# Fitting a helical minibinder to the phage regulator AlpA

The starting design was a largely helical minibinder of 94 residues, and it had no reliably modelled position on its target. That target was AlpA, a phage transcriptional regulator from Burkholderiales, of which the sequence below may be a single domain. Every structure and every effect on binding described here was predicted by computation, and none was measured.

Target: MSNQLADQPRSMLRIEQVMERIQRGRSWIWEAVRRGEFPAPRRLSPRCTRWDSASVDQWIEQQLKEVL

Starting design: DSLAALRQRLIDEEIVLSGFRILRRHFPREYGGADIEILRRAVRRVKEREPAMYAYVSDLLAAGTLSESEKEEAVEIVVDPVEEAYAEVERELQ

In silico complex, binder last:
């Protein structure tokens, strides 16, 4: 993540936003969470299961390092 | 029939009962008159439609290491799609 991203406020992403950000399907995300290979969501309220954008972005950066 | 199958049925029922309490506690205007049999059908539908998500929650409950509040947090994950399924089942029965 760049210093620009570190200065931005954190956001809490719905699963559809996570899907868009990492270009993976809903089922892939849940299987990866189940295997411990993707960040688990946080429960903010019963209607508000979300992913921390910083955790998702950190995961993306780690994946890019392992590929490259 | 098997011990594994029985344990899964008990976990499924725990999800139903806990989901029932969660919905009625947090949304009493919407679910104060909820029908637990409609909820069972809704939970089954979510298990069929969202098997990976359901399996994740089922595994958390099966591990047996969660406090009661942690169990509720886990079940709340499936409650989101359960609400949609509940409305569908309710409409179909009317």
């Amino acid at each position: 993540m760049s210093n620009q991203l570190a200065d931005q406020p954190r956001s809490m992403l719905r699963i559809e936003q996570v899907m868009e950000r990492i270009q993976r399907g809903r089922s892939w995300i849940w299987e990866a969470v189940r295997r411990g290979e993707f960040p688990a969501p946080r429960r903010l309220s019963p209607r508000c299961t979300r992913w921390d954008s910083a955790s998702v972005d950190q995961w993306i950066e780690q994946q890019l390092k392992e590929v490259l | 029939d098997s011990l594994a199958a029985l344990r899964q049925r008990l976990i499924d029922e725990e999800i139903v009962l806990s989901g029932f309490r969660i919905l009625r506690r947090h949304f009493p205007r919407e679910y104060g008159g909820a029908d637990i049999e409609i909820l069972r059908r809704a939970v089954r539908r979510v298990k069929e439609r969202e098997p990976a998500m359901y399996a994740y929650v089922s595994d958390l409950l099966a591990a047996g290491t969660l406090s009661e509040s942690e169990k509720e947090e886990a079940v709340e994950i499936v409650v989101d799609p359960v609400e949609e399924a509940y409305a569908e089942v309710e409409r179909e029965l009317q």

A script made each design by editing the binder that was best so far, and edits were carried forward only when they improved on it.

## Design 1: A55G and D80E

A55G removed a methyl group from the binder's third helix, and D80E lengthened an acidic side chain in its fourth. Neither old residue had contacts that could be trusted. The pair was a predicted gain, and this became the best design so far.

The binder now had a defined pose, with E80 against the target's R47 and G55 just grazing the target's R34. Glutamate's extra reach toward an arginine may have helped, although the edits were not tested separately.

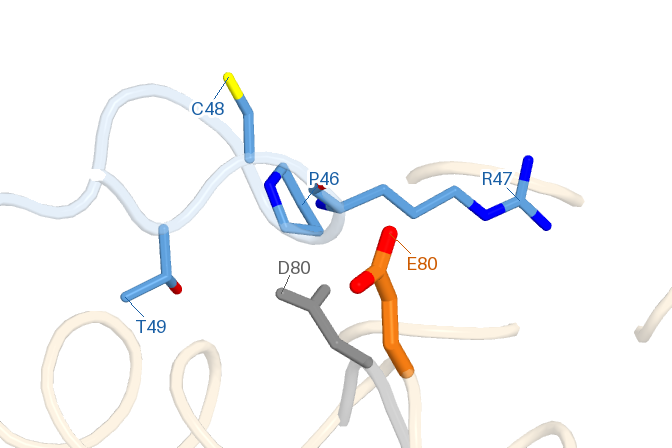
D80E is shown near the target's P46, R47 and T49, with the old side chain gray, the new one orange and target residues blue. In every panel, a dashed line is a polar contact in that particular model; some don't hold up in repeat predictions, and the text doesn't count them.

## Design 2: Y56N and E83N

Two binder residues became asparagine: Y56, which lay against W30, V33 and R34 on a target helix, and E83, which formed a salt bridge with R47 in a target loop. The result was a much poorer predicted binder.

It could no longer be placed with confidence. Asparagine offers neither a broad ring nor a negative charge, and either loss could have been responsible.

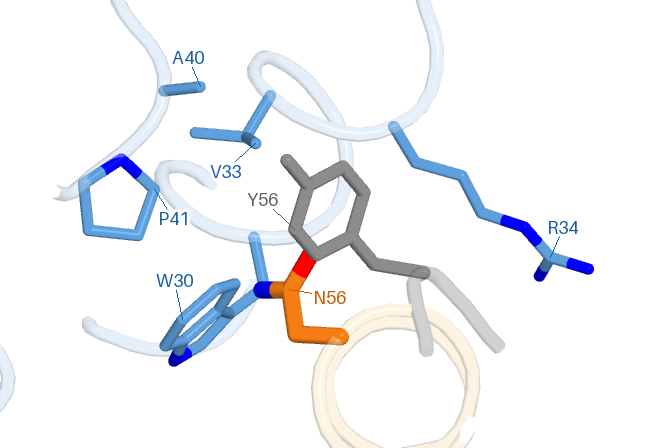
Y56N is laid onto the earlier pose beside the target's W30, V33 and R34.

## Design 3: Y31W and E76Q

Y31W enlarged a binder loop residue that brushed the target's R47. E76Q neutralized a fourth-helix residue that met the target's R43 and P46 and paired its charge with R43. Together they were predicted to diminish binding sharply.

The pose became uncertain. The bulkier ring may have fitted the loop badly, but its effect could not be separated from that of the glutamine.

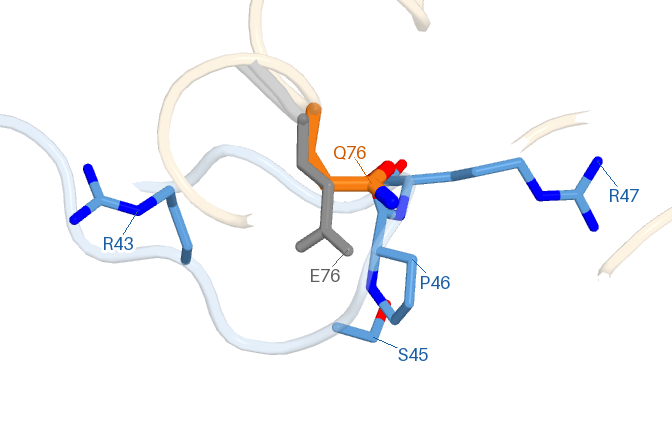
E76Q is shown with the target's R43, S45, P46 and R47.

## Design 4: Y31F

This edit removed only the hydroxyl from the binder's Y31, which was in slight contact with the target's R47. A predicted loss followed.

No dependable pose remained. So light a contact did not explain the result, though the hydroxyl may have helped to organize the binder's loop.

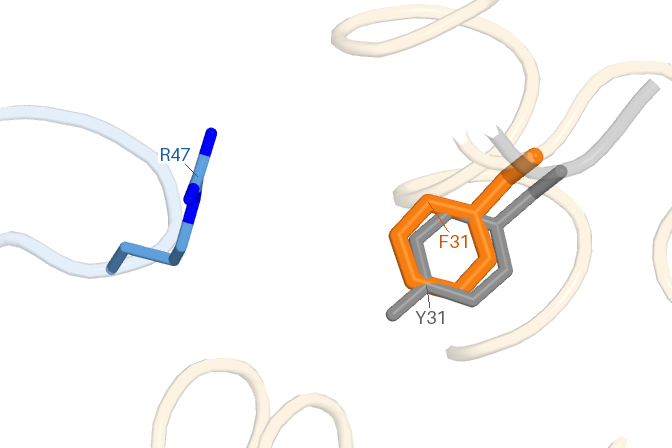
Y31F is shown beside the target's R47.

## Design 5: A52R and E83T

The binder's A52, on the third helix, sat against the target's W30 and E31. It became arginine, while E83, the charge partner of the target's R47, became threonine. The predicted loss was large.

The model gave no settled arrangement. Arginine might pair with the target's E31 in principle, but it may have been too long for this close approach, and threonine could not preserve the salt bridge.

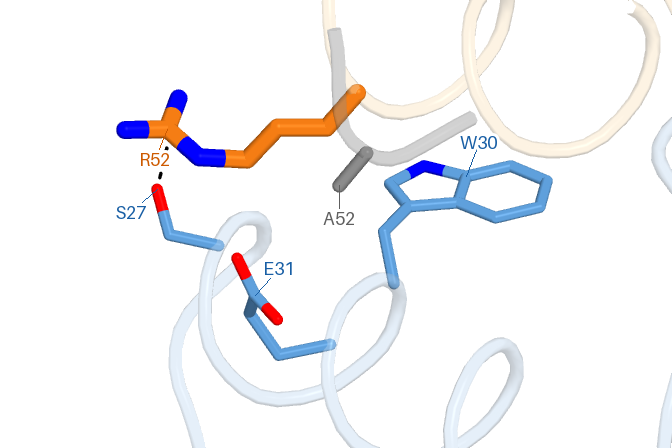
A52R is shown with the target's S27, W30 and E31.

## Design 6: E30N

E30, in a binder loop, made another salt bridge with the target's R47. Replacing it with asparagine gave a poorer predicted binder.

Its placement was unreliable. A shorter, neutral side chain probably weakened the acidic surroundings that suited the target's arginine.

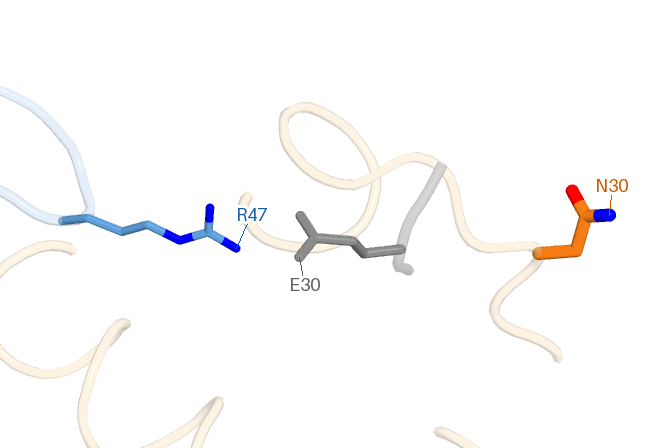
E30N is laid onto the earlier pose near the target's R47.

## Design 7: A34V and E83I

A34V enlarged a binder loop residue with no lasting target contact, and E83I put a hydrocarbon in place of an acid paired with the target's R47. The combination was predicted to diminish binding.

Again the pose was unresolved. Removing the salt bridge was the more direct explanation, although valine could also have strained the loop.

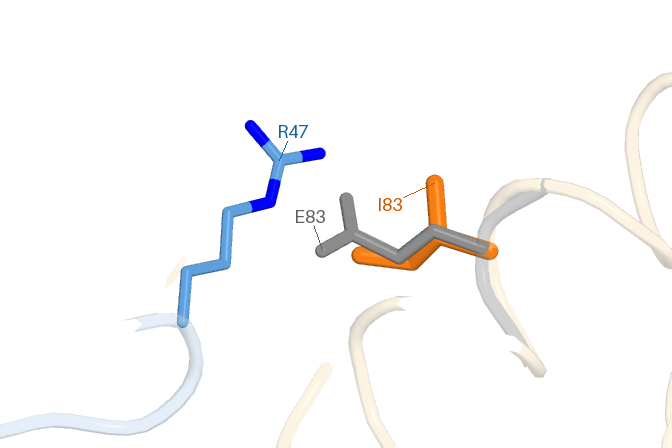
E83I is shown beside the target's R47.

## Design 8: Y31E

The binder's Y31, at the fringe of the target's R47, was changed to glutamate. This made a far poorer predicted binder.

No trustworthy pose emerged, so placing an acid near R47 was not enough. Taken with the phenylalanine and tryptophan variants, this suggested a structural role for tyrosine that its target contacts did not reveal.

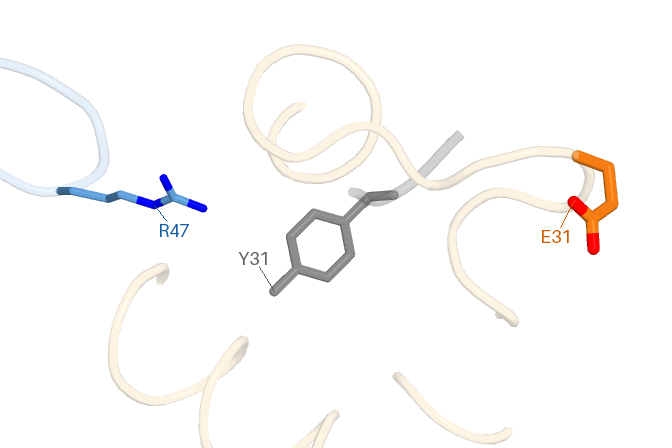
Y31E is laid onto the earlier pose next to the target's R47.

## Design 9: M53E

M53, on the binder's third helix, rested on the target's W30. Exchanging it for glutamate brought a predicted loss.

The binder had no clear position afterward. Methionine can mold itself to an indole ring, whereas a carboxylate would probably pay a price for shedding water there.

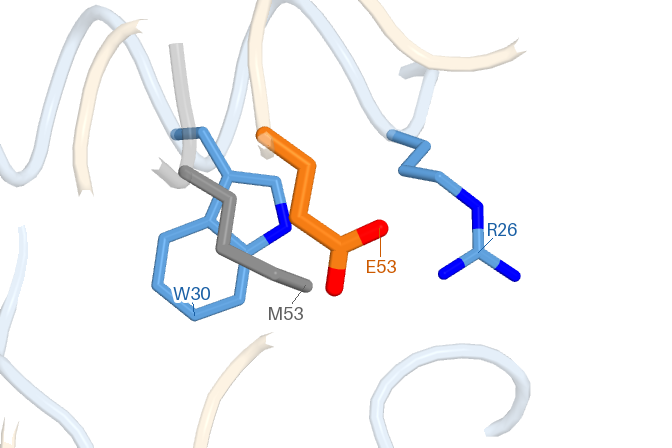
M53E is shown with the target's R26 and W30.

## Design 10: I77P

The binder's I77 touched the target's W30 from the fourth helix. Proline in its place was predicted to diminish binding.

The pose was left in doubt. Proline lacks the backbone hydrogen needed for helical hydrogen bonding, so it may have distorted the helix as well as reducing the nonpolar contact.

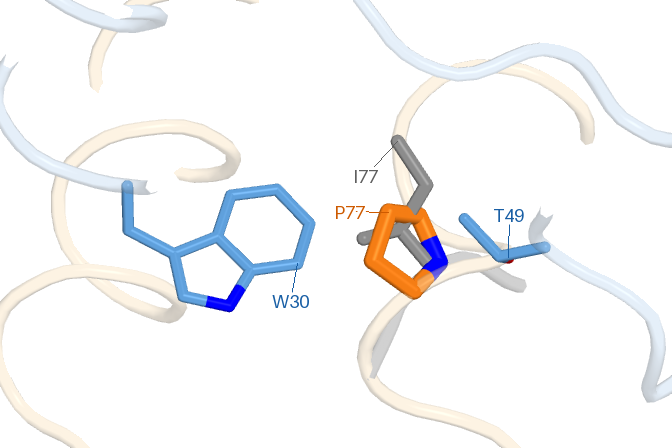
I77P is shown near the target's W30 and T49.

## Design 11: S69R and E76Y

Both edits fell in the binder's fourth helix. S69 had no persistent target contact, while E76 lay against the target's R43 and P46 and formed a salt bridge with R43. The pair was predicted to boost binding, and both edits entered the best design so far.

Y76 stretched along the target's strand residues R43, L44 and S45 and on to P46, while R69 made no stable contact. The binder's Y31 reached P46 and its I77 reached R43. Meanwhile, its H26 left P46, its F27 left R47, and its E30 lost the bridge to R47. Broad coverage of the strand probably outweighed the lost charge pairs, though a contribution from R69 could not be excluded.

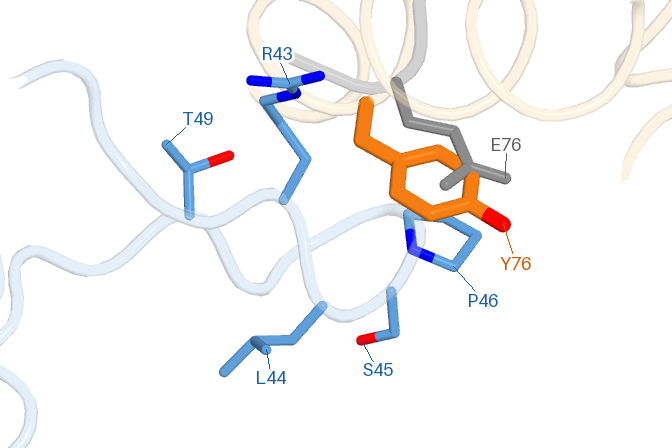
E76Y is shown along the target's R43, L44, S45 and P46.

## Design 12: G55Y and Y56K

On the binder's third helix, G55 only skimmed the target's R34, while Y56 covered W30, V33 and R34. Changing them to tyrosine and lysine, respectively, produced a large predicted loss.

The complex had no convincing pose. A ring at position 55 evidently did not make up for the one removed next door. It may have crowded the interface, and lysine may have been repelled by the target's R34.

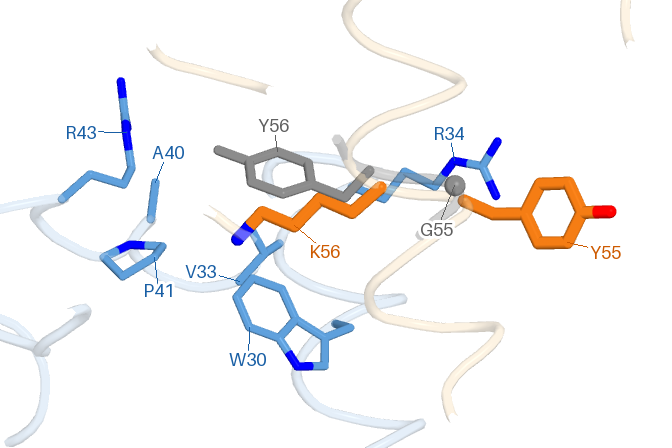
G55Y and Y56K are laid onto the earlier pose by the target's W30, V33 and R34.

## Design 13: Y76M

The binder's Y76, which spanned the target's R43 through P46, became methionine. Predicted binding was essentially unchanged, and tyrosine was retained.

M76 reached only the target's S45 and P46. The binder's I22 and H26 picked up P46 as its Y31 and V79 let go, and its F27 returned to R47. A sizable, largely nonpolar side chain seemed sufficient here, perhaps because other residues could rearrange around the proline.

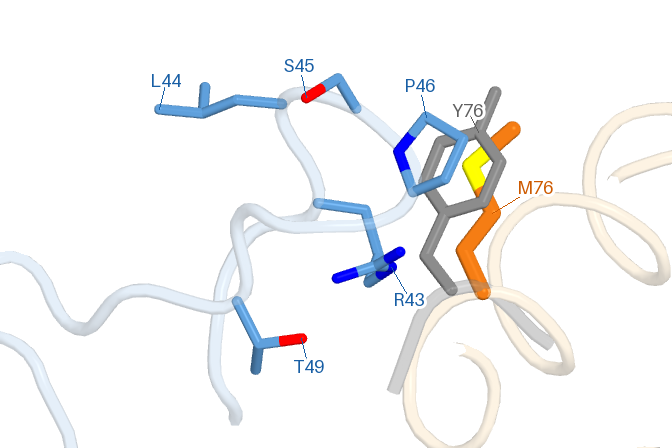
Y76M is shown with the target's R43, L44, S45 and P46.

## Design 14: Y56R and E73F

Y56R replaced the binder's ring against the target's W30, V33 and R34. E73F altered a fourth-helix residue in marginal contact with the target's R43. This design was a much poorer predicted binder.

It could not be positioned reliably. Like lysine, arginine brought positive charge toward the target's R34 and probably covered the nonpolar patch poorly, but the phenylalanine may have shared the blame.

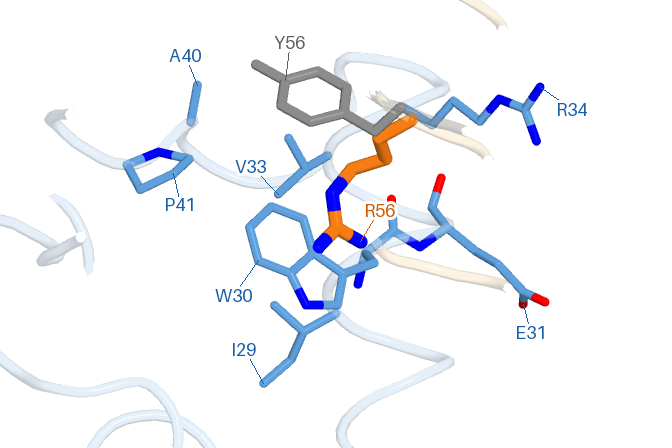
Y56R is laid onto the earlier pose among the target's W30, V33 and R34.

## Design 15: M53L and E83K

The binder's M53, against the target's W30, became leucine, and its E83, bridged to the target's R47, became lysine. The edits were predicted to diminish binding greatly.

L53 still met W30, but K83 had no steady partner. The binder's I22 and H26 gained contact with the target's P46, and H26 made a backbone hydrogen bond to R47. Its Y31 lost P46 and its Y76 lost R43. Reversing the charge beside an arginine was the likelier cause, although leucine was never tested alone.

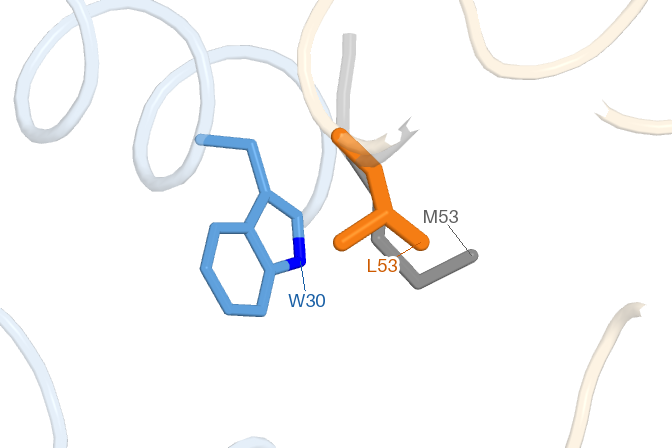
M53L is shown against the target's W30.

## Design 16: G55A

This edit restored the original alanine at binder position 55, where glycine made only glancing contact with the target's R34. It yielded a large predicted gain and became the best design so far.

A55 now nestled against R34. The binder's I22 and H26 met the target's P46 and its F27 met R47, while its Y31 left P46 and its A52 left W30. The methyl group probably filled a small gap and steadied the helix, since alanine favors helices more than glycine does. In hindsight, D80E was the more plausible source of the first design's gain.

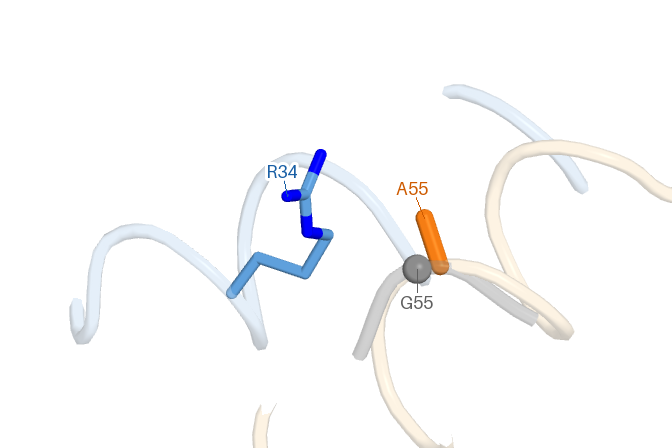
G55A is shown beside the target's R34.

## Design 17: A52V and Y56F

A52V enlarged a binder residue lying against the target's S27 and E31. Y56F took the hydroxyl off the ring that covered the target's W30, V33 and R34. A large predicted loss resulted.

F56 kept all of those neighbors, and V52 touched the target's W30 and E31. The binder's E50 gained a salt bridge with the target's R26, while its E73 lost a backbone hydrogen bond to R43. Branched valine may have shifted the helix, or the hydroxyl may have mattered. The contacts did not settle which.

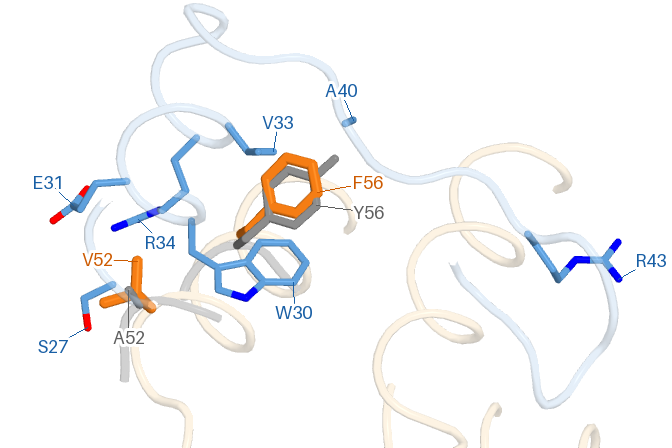
A52V and Y56F are shown with the target's S27, W30, E31, V33 and R34.

## The final design

Design 16 was the best overall. It carried S69R, E76Y and D80E, had a confidently modelled interface, and was a far better predicted binder than the start.

Final design: DSLAALRQRLIDEEIVLSGFRILRRHFPREYGGADIEILRRAVRRVKEREPAMYAYVSDLLAAGTLSEREKEEAVYIVVEPVEEAYAEVERELQ

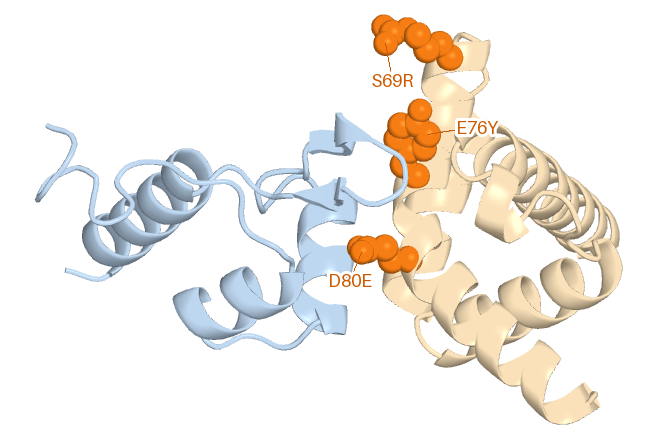
The final complex is shown with the target pale blue, the binder pale orange and the side chains that differ from the start as orange spheres.

## What this target wants from a binder

On the target helix bearing W30, V33 and R34, the predictions favored close, mostly nonpolar contact: tyrosine at binder position 56, M53 and I77 against W30, and small alanines at 52 and 55. The binder's D59 added a salt bridge to R34. The evidence for 52 and 56 came only from paired edits.

Along the target's R43 to P46, they favored a large uncharged residue at binder position 76, with tyrosine and methionine about equal. The binder's I22, H26, F27 and V79 gathered around P46, and its E73 made a backbone hydrogen bond to R43.

Around the target's R47, they favored acids. The binder's E30 and E83 formed salt bridges with it, while E80 lay against it and paired with the target's R14. Every design that replaced E83 fared worse, though each carried a second edit.

The predictions argued against removing those acids, placing charge at binder positions 53 or 56, and putting glycine at 55 or proline at 77. They also favored keeping the binder's Y31, despite its slight and shifting contact with the target.